The site on the polyketide synthase Pks2 posed a problem of mixed chemistry. Acidic, basic and neutral polar side chains lay among small hydrophobic patches along a helix and an adjoining loop, so a binder had to satisfy polar groups while packing closely between them.

Target sequence: MFSSSNGSGTSKFRVELNELPRDEWPARLRQLVAEQVSLILRRTVDPDRPLPEYGLDSLGALELRTRIETETGIRLAPKNVSATVRGLADHLYEQLAPDDAPAAALSSQ

Starting nanobody (VHH): EVQLVESGGGLVQPGGSLRLSCAASGFTFRRYTMGWFRQAPGQEREFVALISSFTGFTDYSDSARGRFTISRDNAKNTVYLQMNSLKPEDTGVYFCAAGLYFVGRRVEGYDYWGQGTQVTVSS

The two are predicted to dock like this:
């Protein structure tokens, strides 16, 4: 039986991201999302304008989700593909960089 | 100190070609999207082309598509614009711009700008 799992393990994008300062991660994730969107829509988009307004339909949203999961190894939460470039990138950031301040508080019990 | 220095502009006849170069220093070049913009007298600065930092995704204005080619050489910290089939409407000052991880046509996404190089297309 073929394993189709390509969403686990460390992707090339994840390795390269870890080499960057954390404060650059939001912008880099926006770049990733914007590039995948641009490939599907064949145009650049405003990062704050809803993707359906650019004509992203359900097939395009599925393709976008697949491309991002392939590039990042991160499974997307349902319904995130109809957000903005910024909103989707922020969601990815939350998955990769959970609260760093509460980590010390959480371990203190 | 960031510097973007354009070169390669000049006077050329319609139908001719020019290759612009932009040498960058003072920042980590491979992390910046590079763009070319142009400005004719009395006009606002308009987008011509961009090339993204990691994947090399390219975008062009409608007027440039099919005639101009943007490229970059990360080893030389240089971005290029090959301009073919030049028209009088392409006349203007061409500016190199750099934006950290930016993908878009808006001038506001570009943090650093060069001084510009003049391109004049006339008979």
């Amino acid at each position: 039986m073929f394993s189709s799992s390509n969403g686990s393990g460390t992707s090339k994008f994840r390795v390269e991201l870890n080499e960057l300062p954390r404060d650059e991660w939001p912008a880099r994730l926006r770049q990733l999302v914007a590039e995948q969107v641009s490939l599907i829509l064949r145009r650049t988009v405003d990062p704050d304008r809803p993707l359906p307004e650019y004509g992203l339909d359900s097939l395009g949203a599925l393709e976008l989700r697949t491309r991002i999961e392939t590039e990042t190894g991160i499974r997307l939460a349902p319904k995130n593909v109809s957000a903005t470039v910024r909103g989707l990138a922020d969601h990815l950031y939350e998955q990769l960089a959970p609260d760093d301040a509460p980590a010390a508080a959480l371990s203190s019990q | 100190e960031v510097q973007l220095v354009e070169s390669g502009g000049g006077l050329v006849q319609p139908g001719g070609s020019l290759r612009l170069s932009c040498a960058a220093s003072g920042f980590t070049f491979r992390r910046y999207t590079m763009g070319w913009f142009r400005q004719a007298p009395g006009q606002e600065r308009e987008f011509v082309a961009l090339i993204s930092s990691f994947t090399g995704f390219t975008d062009y204005s409608d007027s440039a598509r099919g005639r101009f080619t943007i490229s970059r050489d990360n080893a030389k910290n240089t971005v290029y614009l090959q301009m073919n089939s030049l028209k009088p409407e392409d006349t203007g000052v061409y500016f190199c711009a750099a934006g950290l991880y930016f993908v878009g046509r808006r001038v506001e996404g570009y943090d650093y700008w060069g001084q510009g190089t003049q391109v004049t297309v006339s008979s």

Residues were numbered sequentially along each chain, not by an antibody scheme. All structures and changes in binding were computed, and none was measured. Each step made a substitution in the reference, meaning the best binder design so far.

## Step 1: S53K

Binder S53, in CDR2, hydrogen-bonded to Q31 on the target helix. After S53K, the binder was predicted to hold the target far more loosely than the reference did. No reliable pose emerged, possibly because lysine was too long for the space serine occupied.

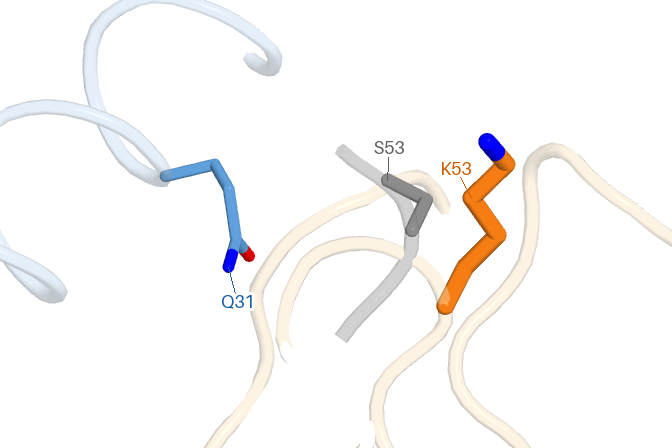
S53K beside target Q31, with the old side chain in gray, the new one in orange and the target in blue. Throughout, dashed lines are the polar contacts of just the one model drawn; the text follows the consensus of the predictions, so the two can differ.

## Step 2: V103R

Binder V103, in CDR3, rested against target Q31, A34 and E35. Checked in silico, V103R looked like a major downgrade. The binder could not be placed with confidence, which suggested that a long, charged side chain did not fit this patch of helix.

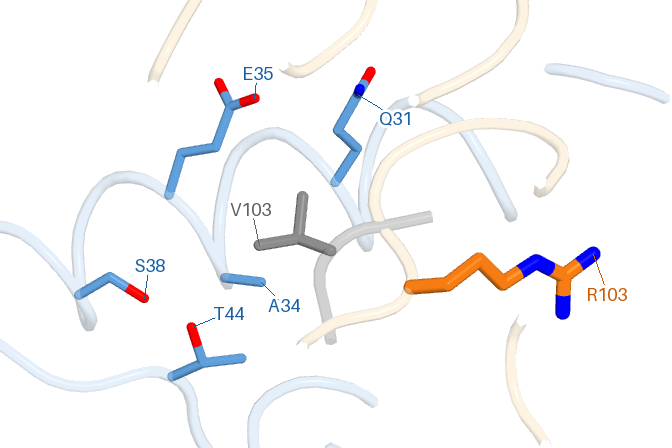
V103R with target Q31, A34, E35, S38 and T44.

## Step 3: S53L

S53L put a hydrophobic side chain in place of the serine bonded to target Q31. It was expected to weaken the complex greatly, and the pose was uncertain. Leucine lacked the hydroxyl and added bulk, either of which could have been responsible.

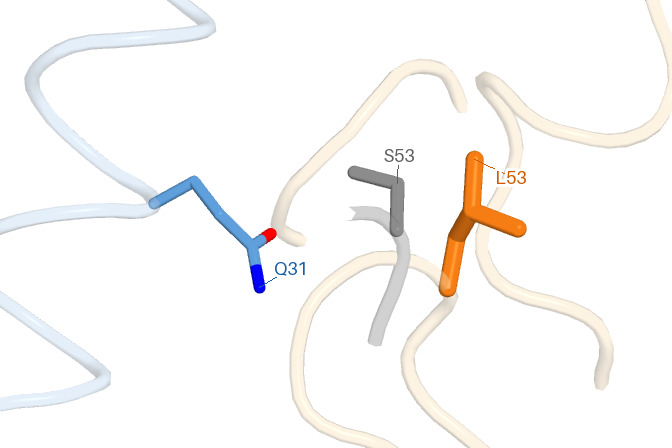
S53L beside target Q31.

## Step 4: D59N

Binder D59, in CDR2, lay against T44 in the target loop and hydrogen-bonded to it. On a quick computational pass, D59N seemed to hurt binding badly. No dependable pose was found. Since asparagine is about the size of aspartate, the carboxylate's charge or its ability to accept hydrogen bonds probably mattered.

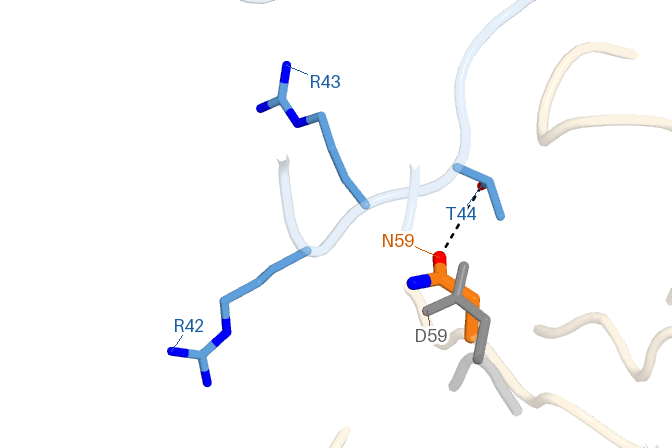
D59N with target R42, R43 and T44.

## Step 5: L100S

Binder L100, in CDR3, packed against target E24. With L100S, the modelled grip on the target was looser than that of the reference. Serine made no lasting target contact, and binder V103 lost its packing with target A34. Leucine may have helped to seat the neighbouring part of CDR3.

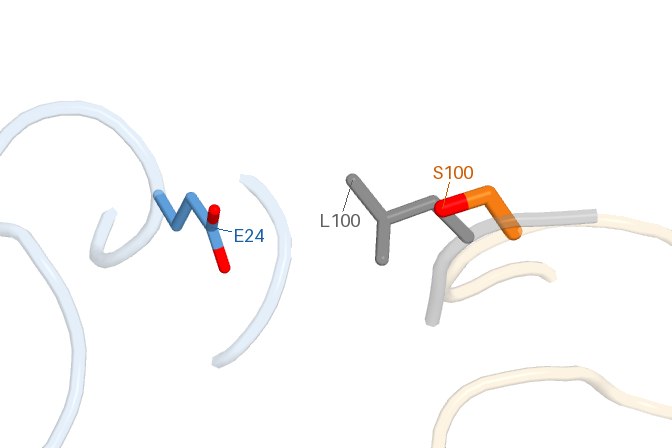
L100S beside target E24.

## Step 6: D59E

D59E lengthened the acidic side chain that met target T44. In silico, it looked like a wash, and the reference stayed. Glutamate kept the hydrogen bond and packing with T44, although binder R106 lost its salt bridge to target D46. Set beside D59N, this suggested that the carboxylate mattered more than exact length.

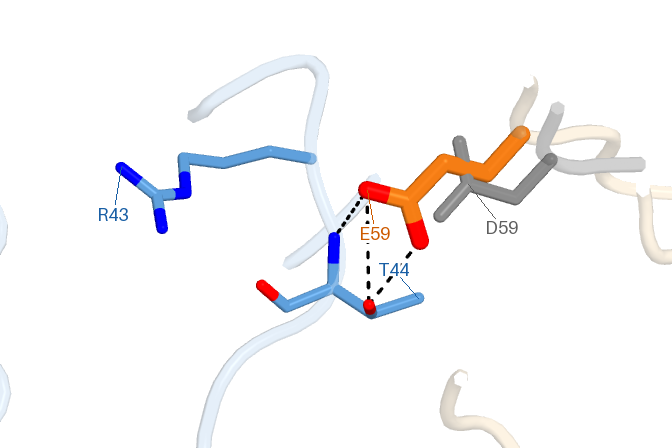
D59E with target R43 and T44.

## Step 7: Y101T

Binder Y101, in CDR3, lay across target L20, E24, A27, R28 and Q31 and hydrogen-bonded to E24. Y101T was expected to leave the complex much weaker. It gave no trustworthy pose, and threonine was probably too short to cover that surface or reach E24 with its hydroxyl.

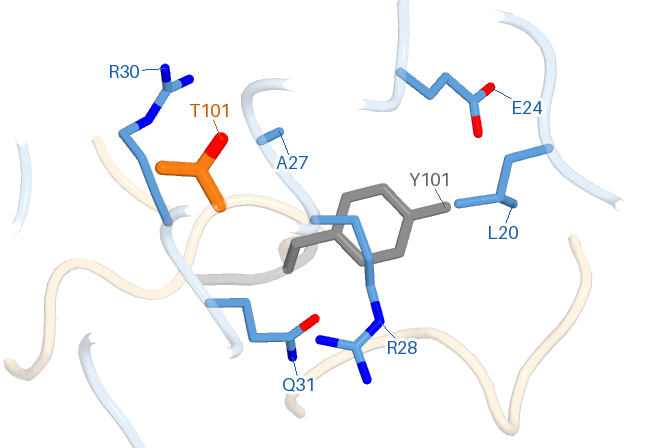
Y101T with target L20, E24, A27, R28, R30 and Q31.

## Step 8: S53H

S53H placed an imidazole ring where serine had bonded to target Q31. In the prediction, it seemed to hurt binding severely, and the binder's placement was unresolved. Histidine can form hydrogen bonds, so excess size was the simplest explanation shared with lysine and leucine.

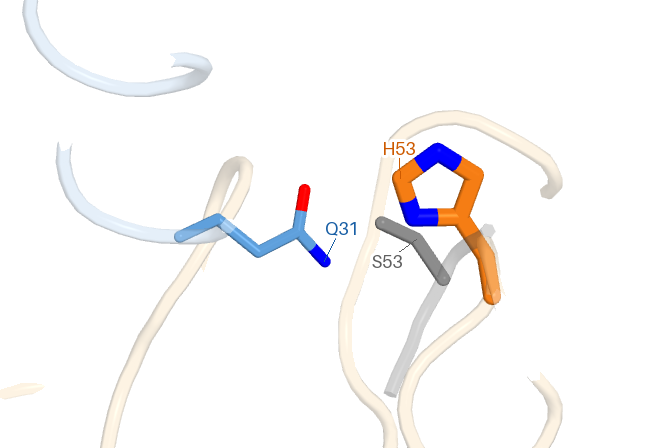
S53H laid onto the earlier design's pose, beside target Q31.

## Step 9: Y101V

Y101V exchanged the ring spanning target L20, E24, A27, R28 and Q31 for a small branched hydrocarbon. The binder was then predicted to hold on far more loosely than the reference, with no reliable pose. Polar threonine and nonpolar valine had fared alike, pointing to a need for tyrosine's reach and broad face.

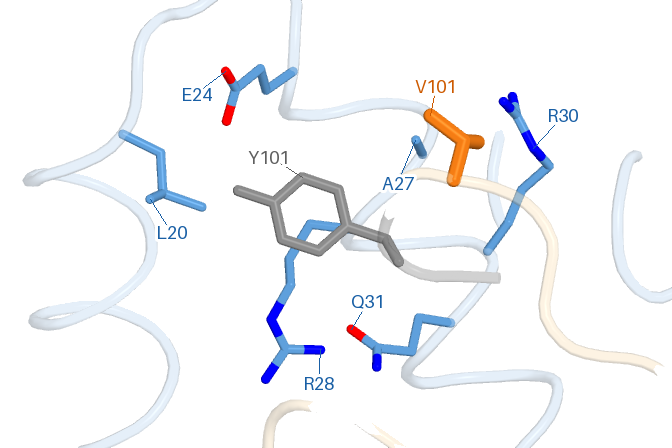
Y101V laid onto the earlier design's pose, with target L20, E24, A27, R28 and Q31.

## Step 10: F57L

Binder F57, in CDR2, packed against target E35, S38 and L39. Checked in silico, F57L looked like an upgrade, and this design became the reference.

Leucine kept the same partners. Elsewhere, binder S53 gained a backbone hydrogen bond to target Q31, and binder D59 gained packing against target R43. Binder R105 also came near R43, a potentially unfavourable pairing of positive charges. The smaller, more flexible leucine may have let CDR2 settle closer while still covering the patch.

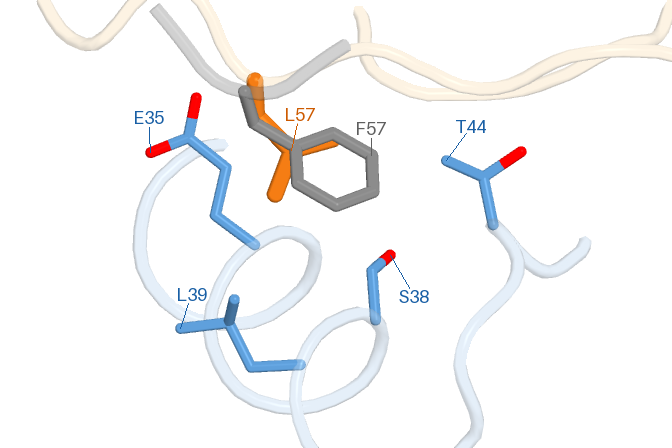
F57L with target E35, S38, L39 and T44.

## Step 11: R31Y

Binder R31, in CDR1, formed a salt bridge with target E24. R31Y was expected to weaken the complex sharply relative to the new reference. The pose was too uncertain to read, but neutral tyrosine could not have kept the charge pairing, a likely cause.

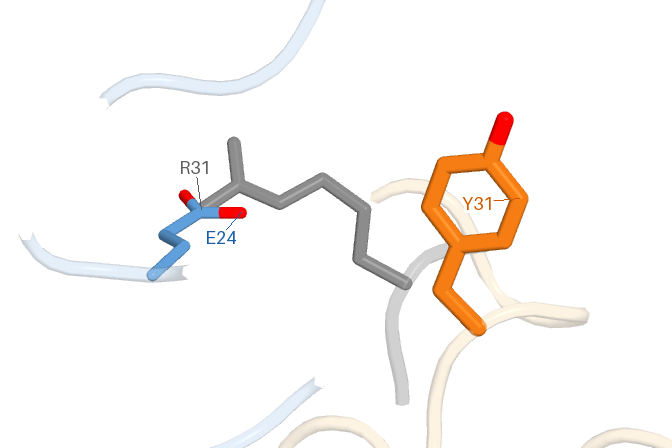
R31Y beside target E24.

## Step 12: G104A

Binder G104, in CDR3, only grazed target T44 and V45. On a computational pass, G104A seemed to help binding, and it joined F57L in the reference.

Alanine brushed the same residues and also target P47. Binder V103 picked up packing against target E35, as did binder R105 against target R43, while binder L50 and V103 both lost theirs with T44. Because alanine's own contacts were so light, the benefit may have come from stiffening or repositioning CDR3.

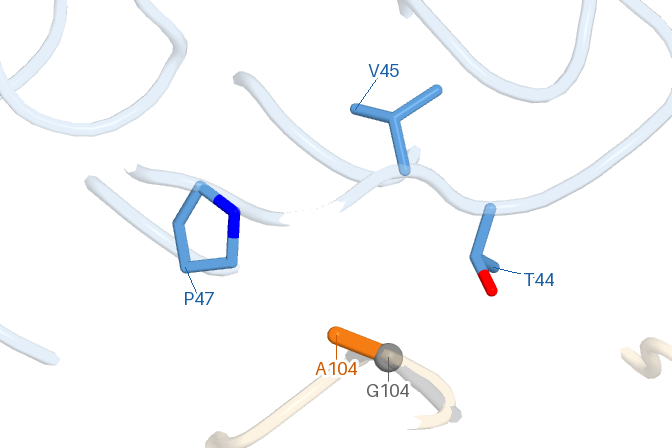
G104A with target T44, V45 and P47.

## Step 13: D59P

In this reference, binder D59 packed against target R43 and T44, with hydrogen bonding to T44 that included its backbone. After D59P, the computed hold on the target was far looser. No pose was convincing. Proline removed the carboxylate and may also have distorted the binder's backbone.

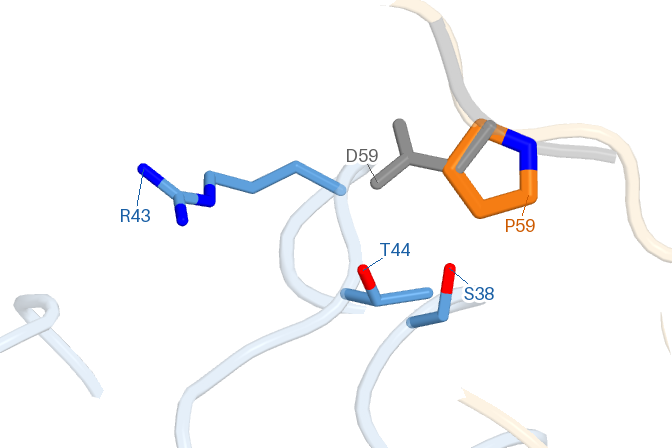
D59P laid onto the earlier design's pose, with target S38, R43 and T44.

## Step 14: D59G

D59G removed the side chain that met target R43 and T44. In silico, it looked like a steep downgrade, with no settled pose. Glycine presumably offered nothing to replace the carboxylate's bonds to the target loop.

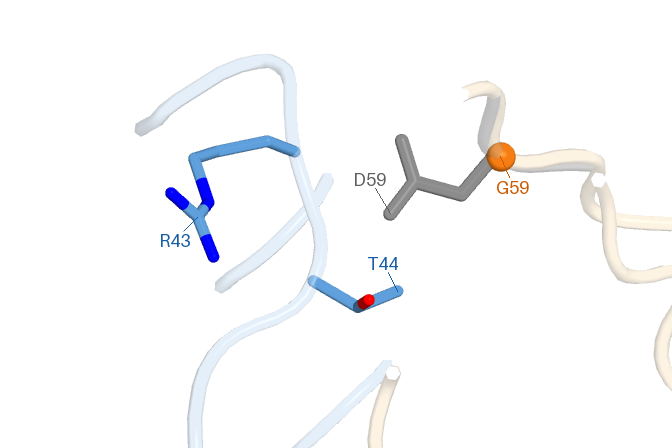
D59G laid onto the earlier design's pose, with target R43 and T44.

## Step 15: T55Q

Binder T55, in CDR2, hydrogen-bonded to target E35 and packed against it. T55Q was expected to weaken the complex. Glutamine kept the packing but lost the hydrogen bond. Binder L50 regained contact with target T44, while binder R105 lost its packing with target R43. Threonine's short side chain probably placed a donor at a distance that suited E35.

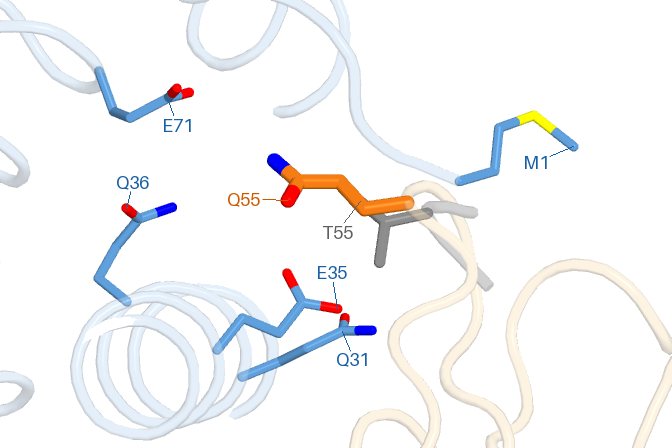
T55Q with target M1, Q31, E35, Q36 and E71.

## Step 16: D59Q

D59Q put a longer, neutral amide in place of the aspartate facing target R43 and T44. In the model, it seemed to hurt binding greatly, and no pose could be trusted. Glutamate, of similar size, had been tolerated in the starting design, which again implicated the missing carboxylate.

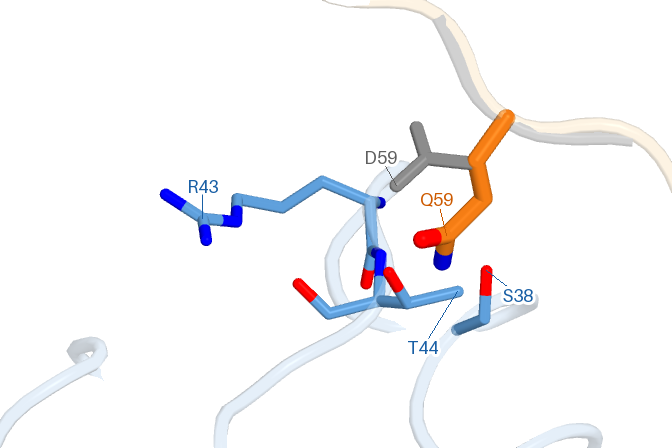
D59Q laid onto the earlier design's pose, with target S38, R43 and T44.

## Step 17: V103G

V103G took away the side chain resting on target Q31, A34 and E35. The binder was predicted to hold on far more loosely than the reference, and its placement was uncertain. Taken with V103R, this suggested that the patch needed filling by something compact and nonpolar.

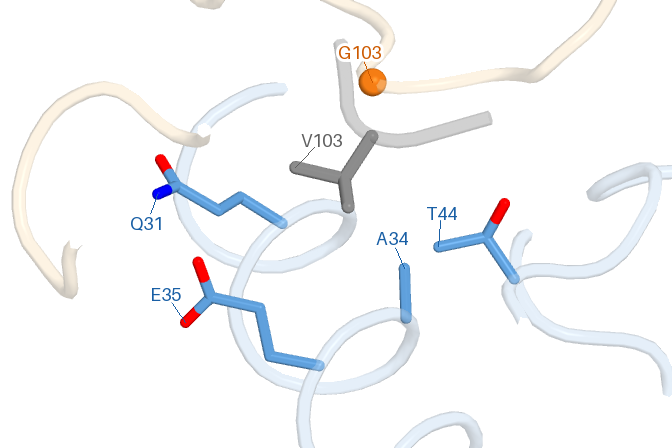
V103G laid onto the earlier design's pose, with target Q31, A34, E35 and T44.

## Step 18: T55P

T55P replaced the threonine that packed and hydrogen-bonded with target E35. Checked in silico, it looked like a downgrade. Proline only skimmed E35. Binder S53 lost its backbone bond to target Q31 and binder R105 its packing with target R43, while binder L50 regained contact with target T44. As with glutamine, the missing hydrogen bond to E35 was a likely cause.

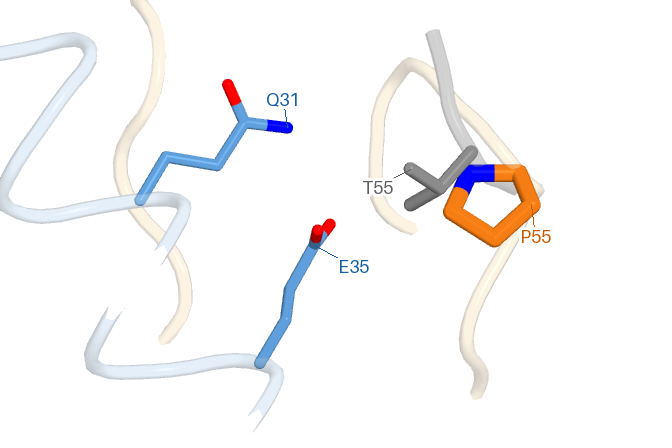
T55P with target Q31 and E35.

## Final design

The best design carried F57L and G104A. It was predicted to bind far better than the start, and its interface was modelled with confidence.

Final sequence: EVQLVESGGGLVQPGGSLRLSCAASGFTFRRYTMGWFRQAPGQEREFVALISSFTGLTDYSDSARGRFTISRDNAKNTVYLQMNSLKPEDTGVYFCAAGLYFVARRVEGYDYWGQGTQVTVSS

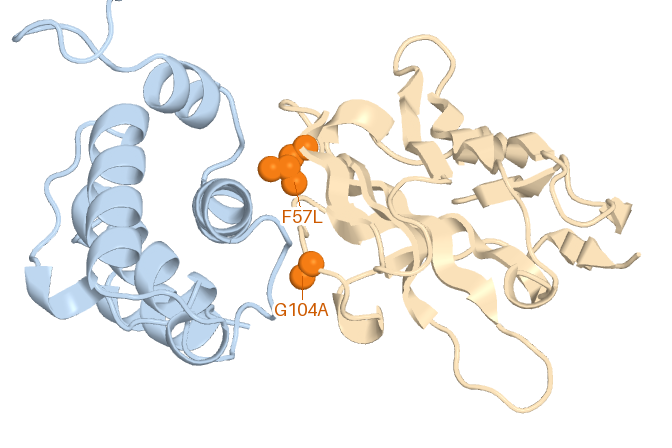
The whole final complex, with the target in pale blue, the binder in pale orange and the side chains of L57 and A104 as orange spheres.

## What the target wanted

Along the target helix, the predictions favored a broad tyrosine at binder position 101, covering E24, A27, R28 and Q31, and a compact valine at 103 against Q31, A34 and E35. Leucine was preferred to phenylalanine at binder position 57 and to serine at 100, and alanine to glycine at 104, perhaps through effects on how the loops sat.

For polar contacts, the predictions favored short hydroxyl side chains at binder positions 53 and 55, bonded to target Q31 and E35. They also favored arginine at 31 opposite target E24, and aspartate or glutamate at 59 beside target R43 and T44. In the final model, binder S52 bonded to target E35, binder F54 lay against target R28, and binder R106 formed salt bridges with target D46 and D48, but these positions were never varied.

The changes to avoid, by these predictions, were added bulk at 53, loss of the hydroxyl at 55, loss of charge at 31 or 59, a small residue at 101, and either a long charged side chain or none at all at 103.